# Designing an antibody Fv against a DUF1330 domain-containing protein

A surface that mixes opposite charges with nonpolar side chains is an awkward one to bind. A partner has to cover the greasy parts while compensating each charged group for the water it loses. The largely helical site on this DUF1330 domain-containing protein posed that problem, with arginines and acidic residues lying among leucine, proline and tyrosine.

Target sequence: MKGYWLILKAEVSDQEAQAKYNRLWRPIEERYEARINPTKVPPLLVEVRDAPHVIVVEFPSPEAAKACYEDSDYQEARRVALRAAPRELMILQGDLG

The binder was an antibody Fv, made of heavy chain (HC) and light chain (LC) variable domains.

Starting design: VH: EVQLQQSGAELVKPGASVKLSCTASGFTFSKVTMHWVKQRPEQGLEWIGRILLTIDLIKYDPKFQGKATITADTSSNSAYLQLSSLTSEDTAVYYCSRDYQHVPLAYWGQGTLVTVSA VL: DIQMTQSPSSLSASLGGKVTITCKASQDIENFLAWYQHKPGKGPRLLIHYADTLLPGIPSRFSGSGSGRDYSFSISNLEPEDIATYYCLQSLKLSTFGGGTKLEIK

Here is the predicted structure of the unmutated complex.
Amino acid sequence: MKGYWLILKAEVSDQEAQAKYNRLWRPIEERYEARINPTKVPPLLVEVRDAPHVIVVEFPSPEAAKACYEDSDYQEARRVALRAAPRELMILQGDLG
Amino acid sequence: EVQLQQSGAELVKPGASVKLSCTASGFTFSKVTMHWVKQRPEQGLEWIGRILLTIDLIKYDPKFQGKATITADTSSNSAYLQLSSLTSEDTAVYYCSRDYQHVPLAYWGQGTLVTVSA
Amino acid sequence: DIQMTQSPSSLSASLGGKVTITCKASQDIENFLAWYQHKPGKGPRLLIHYADTLLPGIPSRFSGSGSGRDYSFSISNLEPEDIATYYCLQSLKLSTFGGGTKLEIK
Repeated sequence: MKGYWLILKAEVSDQEAQAKYNRLWRPIEERYEARINPTKVPPLLVEVRDAPHVIVVEFPSPEAAKACYEDSDYQEARRVALRAAPRELMILQGDLG
Repeated sequence: EVQLQQSGAELVKPGASVKLSCTASGFTFSKVTMHWVKQRPEQGLEWIGRILLTIDLIKYDPKFQGKATITADTSSNSAYLQLSSLTSEDTAVYYCSRDYQHVPLAYWGQGTLVTVSA
Repeated sequence: DIQMTQSPSSLSASLGGKVTITCKASQDIENFLAWYQHKPGKGPRLLIHYADTLLPGIPSRFSGSGSGRDYSFSISNLEPEDIATYYCLQSLKLSTFGGGTKLEIK
């Protein structure tokens, strides 16, 4: 059973912060075996408010998804991500298939 | 002070299995990635695999799939490497190592010599 | 799988001199490259991570540089204690050591 984050992200307003976040994220991605947008096809946005970017992150288990968010290295990266753009992040519970 | 203590040298016969241990001490981090690395005489270092102790998330280099089995006991901050179907090519020093935050393979154990001899 | 090609396989240099070792990755590894020193009878010692960042306590005569697929490691003002085998390690996807470079002082 996989675990998932759903991220609804506004347009990036601080490109330097976004680049720093990307750097901090890469070892975390490897640590938790995360896959960004596992379908490899951009979502079709039909009804959105202020989040033109939708990101799905897949993890090998629900435990991995939760542990990744609670990881102190991720929390450091998160603070940088929030400087780059506002976002909502949800950890999806249950089996998506 | 972070220390990784590895189990003692092993002399084993071809076809047998061996289980090596690595115990971390002197740190307070709950999120630890432990790695295993092989060093044959006259050969370089080879990464075997890793385990994220808190959730038992394990990954191997494809060359060691089926040869190596990594397990852990998070209550004792210990990781284990089991090597199966031993041959002379398994004669090596085996190191455990751990990450420190974003720094890969930052701390290393002293190594365990495994000698496979008839 | 990311392959690492380390050159040269061995080096001989004079005390006080400078040596340079290179590693080439089979794909962009985004500066996720580390350099290790390995002496017989001891575990490897991490010198540099993220291509160019020295660990605390490592002398500044050790240096690293590079980006993308191509990385370099240098030791200046060589000392007898620098006799060792040196390895690069990529850590972007899994981990892969380079083949190593034995350094000798002539």

Residues are numbered sequentially along each chain, without an antibody numbering scheme. All structures and outcomes came from computational prediction, and none was confirmed by experiment. Each variant was compared with the template, meaning the best design up to that point.

In the starting model, the HC CDR2 loop gathered around target Glu30, Arg31, Tyr32 and Glu33, while HC CDR3 reached target Arg31 and Asp73. The LC met target Arg23, Arg26, Pro27 and Glu30.

## LC CDR3 beside target Arg26 and Glu30

The binder with LC Leu92Glu was predicted to bind far less avidly than the template. Leu92 had only grazed target Arg26 and Glu30, and the variant could not be placed on the target with confidence. Although a glutamate might have paired with the arginine, it also brought negative charge near target Glu30, so repulsion was one possible cause.

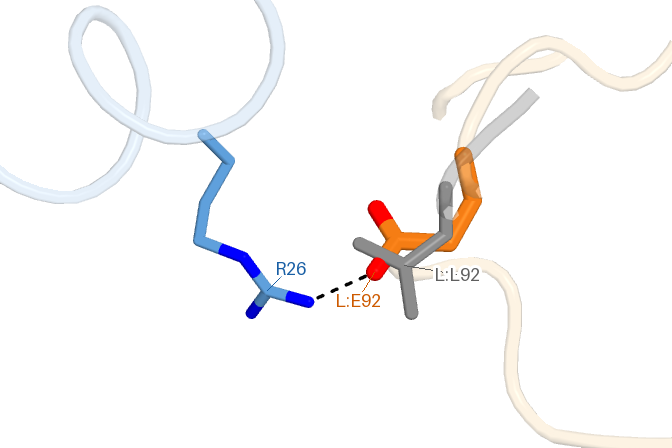
LC Leu92Glu near target Arg26, with the old side chain in gray, the new one in orange and target residues in blue. These views use one predicted model apiece and draw its polar contacts as dashes; the text goes by what most predictions agree on, which may be fewer bonds.

LC Leu94Phe left the predicted grip on the target about as it was. Both residues hydrogen-bonded to target Glu30 through their backbone, an interaction that needs no particular side chain. Nearby, HC Arg50 gained a hydrogen bond to the backbone of target Arg31 but lost its salt bridge with target Glu30. The template kept its leucine.

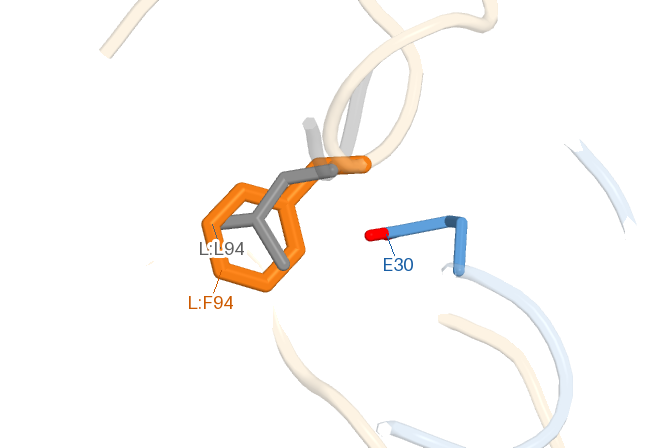
LC Leu94Phe beside target Glu30.

## HC CDR2 around target Tyr32 and Glu33

Under HC Ile55Phe, interaction with the target was expected to be strongly disfavoured. Ile55 had nestled against target Tyr32, Glu63 and Ala64, whereas the phenylalanine variant yielded no reliable binding pose. A rigid ring may have been too large for a spot that a compact aliphatic side chain already filled.

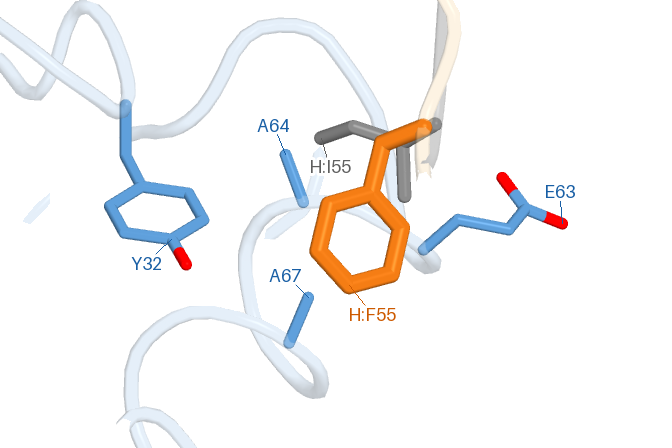
HC Ile55Phe, overlaid on the template's pose, with target Tyr32, Glu63, Ala64 and Ala67.

Carrying HC Ile58Ala, the Fv was computed to be a weaker binder than the template. Ile58 had merely brushed target Glu33, and alanine made no consistent contact. So small a change at the interface hardly explained the result. The isoleucine may instead have helped to support the loop that presented its neighbours, HC Leu57 and Lys59.

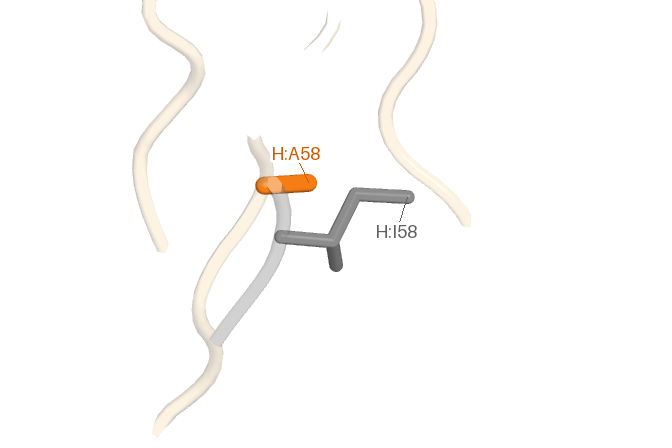
HC Ile58Ala, with no target residue near enough to be shown.

## The LC along target Arg23 to Glu30

LC Tyr50Phe was predicted to be detrimental to binding. Either ring lay against target Arg23, so the contacts gave no clear reason. The substitution removed only the hydroxyl, which suggested that a polar ring edge was useful next to this charged side chain.

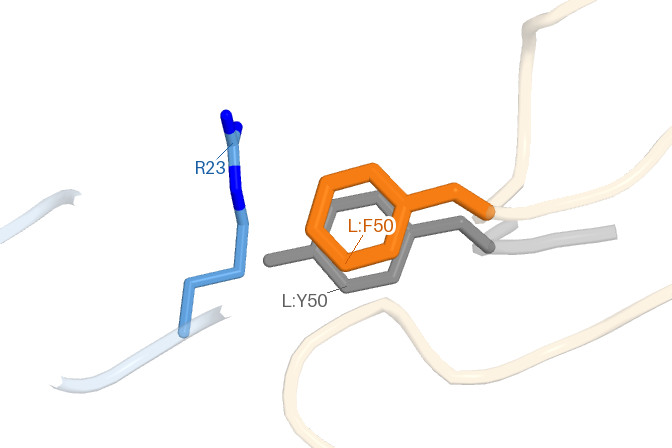
LC Tyr50Phe beside target Arg23.

With LC Leu92Phe, the Fv was modelled as binding much as before. Where leucine had made only glancing contact, phenylalanine rested on target Arg26 and hydrogen-bonded to it through the backbone. However, LC Glu30 lost its salt bridge to the same arginine, so gain and loss may have cancelled. The substitution was not kept, but it suggested that charge, more than size, had been the difficulty with glutamate here.

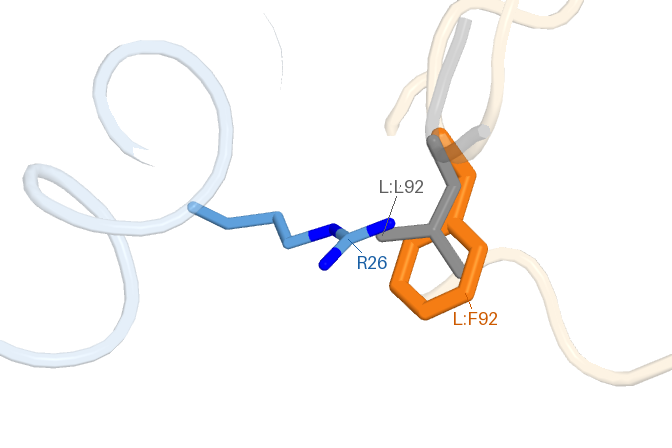
LC Leu92Phe beside target Arg26.

The binder with LC Leu94Gly was expected to bind more avidly than the template. The backbone hydrogen bond to target Glu30 survived, and HC Lys59 gained a salt bridge with that same glutamate. Since leucine and phenylalanine had fared alike, a large side chain seemed to offer little here, and removing it may have given the lysine room or let the loop relax. This variant became the template.

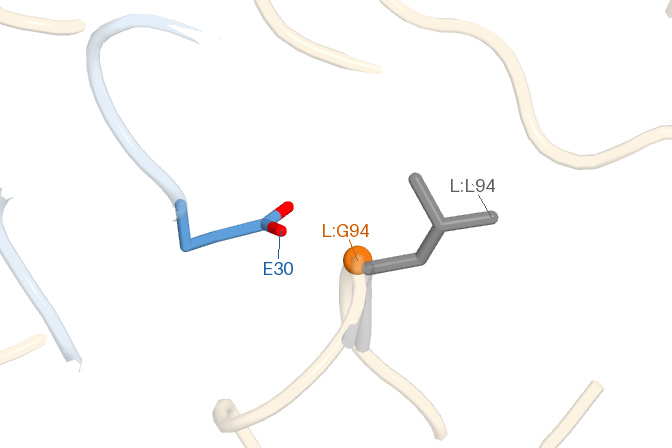
LC Leu94Gly beside target Glu30.

## The aliphatic side chains of HC CDR2

HC Leu52Ile loosened the predicted grip considerably. Both isomers lay against target Arg31 and Tyr32, so the loss did not trace to a missing partner. Isoleucine branches one carbon closer to the backbone than leucine, and that shape may have fitted the surface poorly or strained the loop.

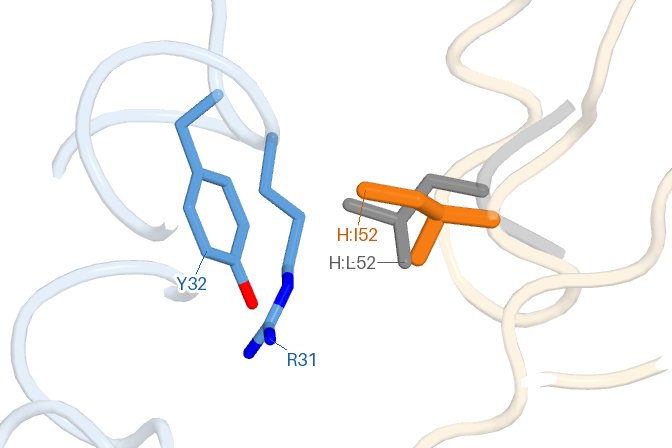
HC Leu52Ile against target Arg31 and Tyr32.

Under HC Leu57Val, the modelled interaction was heavily disfavoured. Leucine had spanned target Tyr32, Glu33 and Pro60, but valine reached only Glu33. The salt bridge between HC Lys59 and target Glu30 also disappeared. The shorter side chain probably left the nonpolar faces of the tyrosine and proline uncovered.

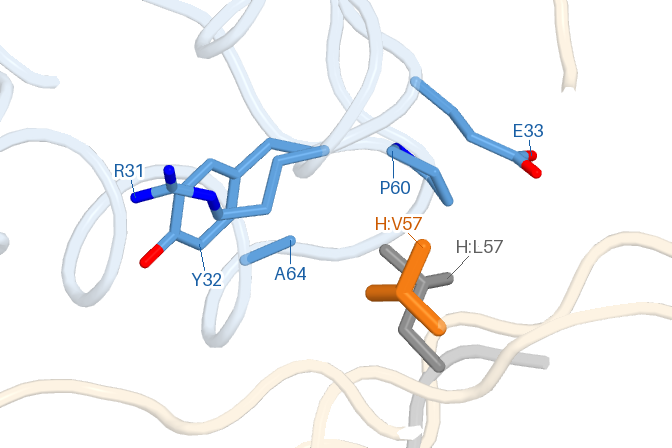
HC Leu57Val with target Arg31, Tyr32, Glu33, Pro60 and Ala64.

## HC CDR3 facing target Asp73 and Glu76

Carrying HC Gln101Arg, the Fv was predicted to be a stronger binder than the template. Glutamine had hydrogen-bonded to target Arg31 through its backbone. Arginine preserved that bond and added salt bridges to target Asp73 and Glu76. Its length and positive charge apparently let it engage an acidic patch that the neutral amide had left unused. The substitution joined LC Leu94Gly in the template.

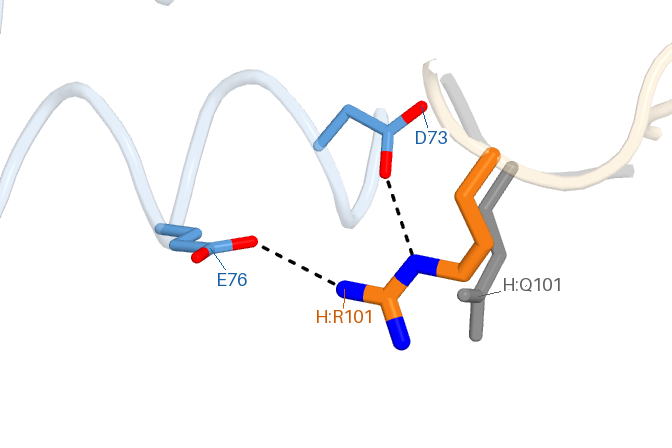
HC Gln101Arg with target Asp73 and Glu76.

## LC CDR1 over target Arg26 and Pro27

LC Phe32Glu was computed to be harmful to binding. The phenyl ring had covered target Arg26 and Pro27, whereas glutamate made only fleeting contact with those residues and target Arg23. LC Glu30 gained some packing against target Arg26, but this did not make up the difference. Despite the nearby arginines, a flat nonpolar face seemed to suit this spot better than a negative charge.

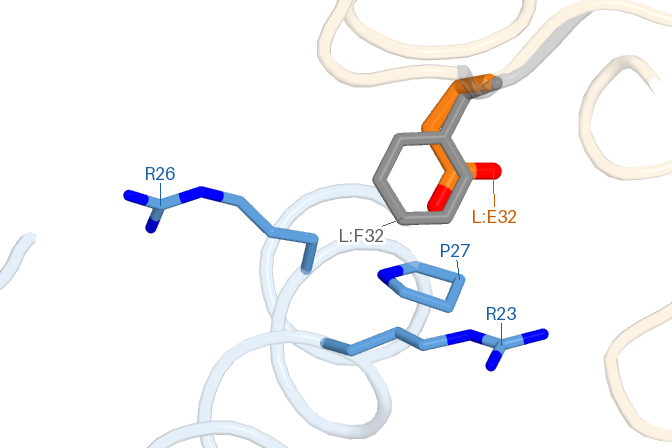
LC Phe32Glu with target Arg23, Arg26 and Pro27.

## The CDR2 loops of both chains

With HC Leu52Ile, now made on the template containing HC Arg101, the Fv was expected to bind far less avidly. Isoleucine again touched target Arg31 and Tyr32, as leucine did, and HC Ile55 picked up a contact with target Ala67. The repeated loss on a different template supported the inference that the shape of leucine mattered here.

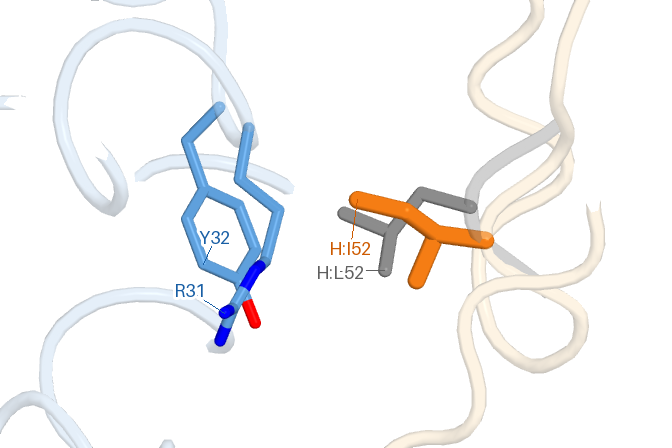
HC Leu52Ile next to target Arg31 and Tyr32.

The binder with LC Leu55Glu was predicted to bind about as avidly as the template. Neither side chain kept up any contact with the target, which probably explained the tolerance for a new charge. Elsewhere, HC His102 settled against target Pro27 and Ile28, without a net benefit. The substitution was not carried forward.

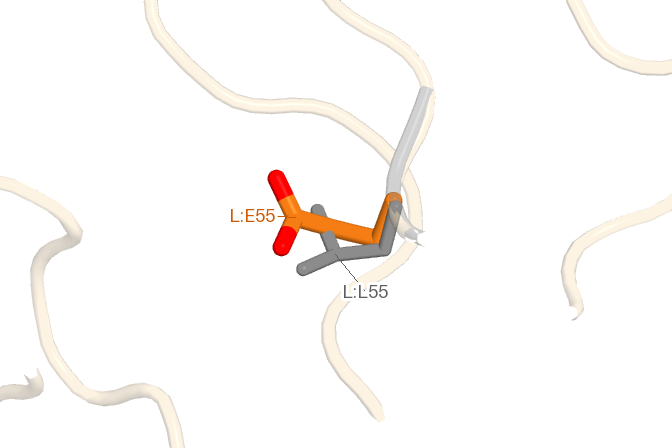
LC Leu55Glu, with no target residue within drawing distance.

HC Ile55Phe, revisited on this template, sharply loosened the computed grip. The ring touched target Glu63 and Ala67 but gave up the contacts that isoleucine had made with target Tyr32 and Ala64. HC Arg50 also lost a hydrogen bond that it had by then formed to the backbone of target Arg31, and HC Leu57 lost touch with target Glu33. These changes fitted the idea of an oversized side chain displacing the loop.

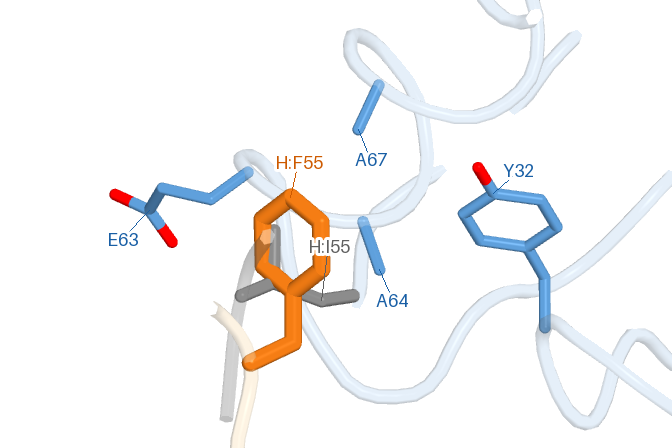
HC Ile55Phe with target Tyr32, Glu63, Ala64 and Ala67.

Under HC Leu57Ile, the predicted interaction was essentially unaffected. Isoleucine held on to target Tyr32 and Glu33, though not Pro60. HC Ile55 gained target Ala67, while HC Arg50 lost its bond to the backbone of target Arg31. Valine and isoleucine both branch near the backbone and both missed the proline, so reach to the tyrosine was the likelier reason for their different outcomes. Leucine stayed in the template.

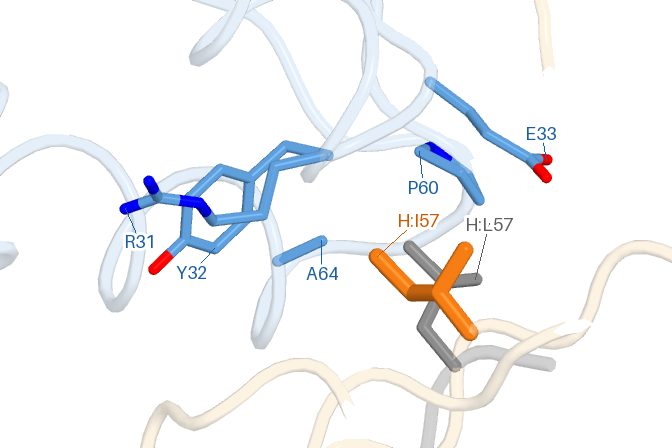
HC Leu57Ile with target Arg31, Tyr32, Glu33, Pro60 and Ala64.

## HC CDR3 near target Pro27 and Ile28

Carrying HC His102Phe, the Fv was modelled as a stronger binder than the template. Histidine had been only loosely in touch with target Arg31 and Asp73. Phenylalanine packed against target Leu24, Pro27 and Ile28 as well as Asp73. The larger, less polar ring probably buried this hydrophobic patch more fully, and the substitution was kept.

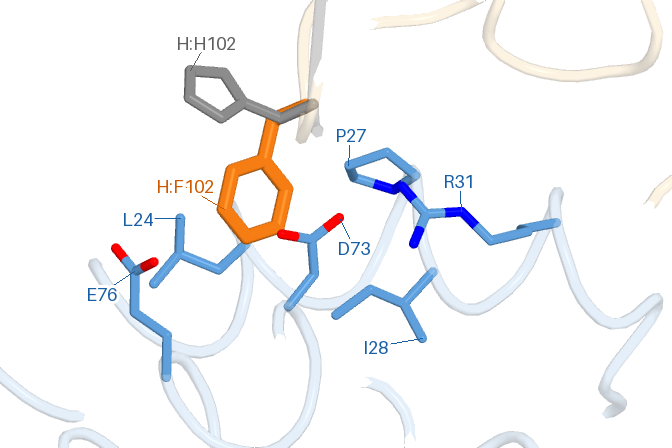
HC His102Phe with target Leu24, Pro27, Ile28, Arg31, Asp73 and Glu76.

## The whole interface

The best design overall combined LC Leu94Gly + HC Gln101Arg + HC His102Phe. It was predicted to bind far better than the starting Fv, and its interface was modelled with confidence.

Final design: VH: EVQLQQSGAELVKPGASVKLSCTASGFTFSKVTMHWVKQRPEQGLEWIGRILLTIDLIKYDPKFQGKATITADTSSNSAYLQLSSLTSEDTAVYYCSRDYRFVPLAYWGQGTLVTVSA VL: DIQMTQSPSSLSASLGGKVTITCKASQDIENFLAWYQHKPGKGPRLLIHYADTLLPGIPSRFSGSGSGRDYSFSISNLEPEDIATYYCLQSLKGSTFGGGTKLEIK

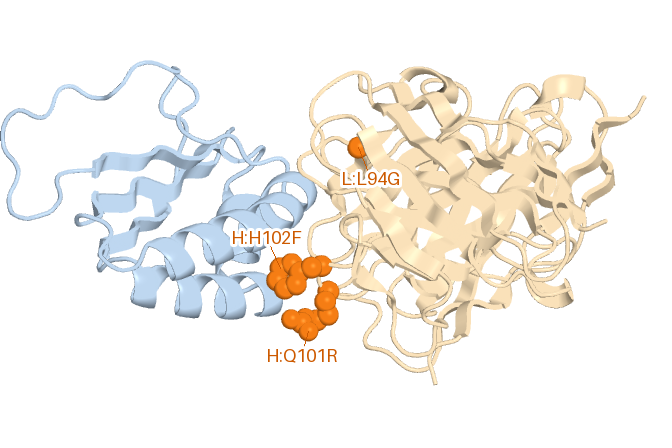
The final complex, with the target in pale blue, the binder in pale orange and the side chains that differ from the start as orange spheres.

In HC CDR3, the predictions favoured arginine at position 101, facing target Asp73 and Glu76, and phenylalanine at 102, covering target Leu24, Pro27 and Ile28. Around target Tyr32 they favoured closely fitted aliphatic residues in HC CDR2: leucine at 52, isoleucine at 55, and leucine or isoleucine at 57. Basic side chains bordered that cluster in the final model. HC Lys59 paired with target Glu30, while HC Arg50 paired with target Glu33 and hydrogen-bonded to the backbone of target Glu30 and Arg31.

On the LC, the predictions favoured phenylalanine at 32 over target Arg26 and Pro27, tyrosine at 50 against target Arg23, and glycine at 94, where the backbone made the bond to target Glu30. LC Glu30 supplied a salt bridge to target Arg26, although it was never itself varied.

The computed outcomes argued against adding glutamate at LC 32 or 92, even with a target arginine close by, and against removing the hydroxyl of LC Tyr50. In HC CDR2, the changes to avoid were branching near the backbone at 52, a bulky ring at 55, and shorter side chains at 57 or 58.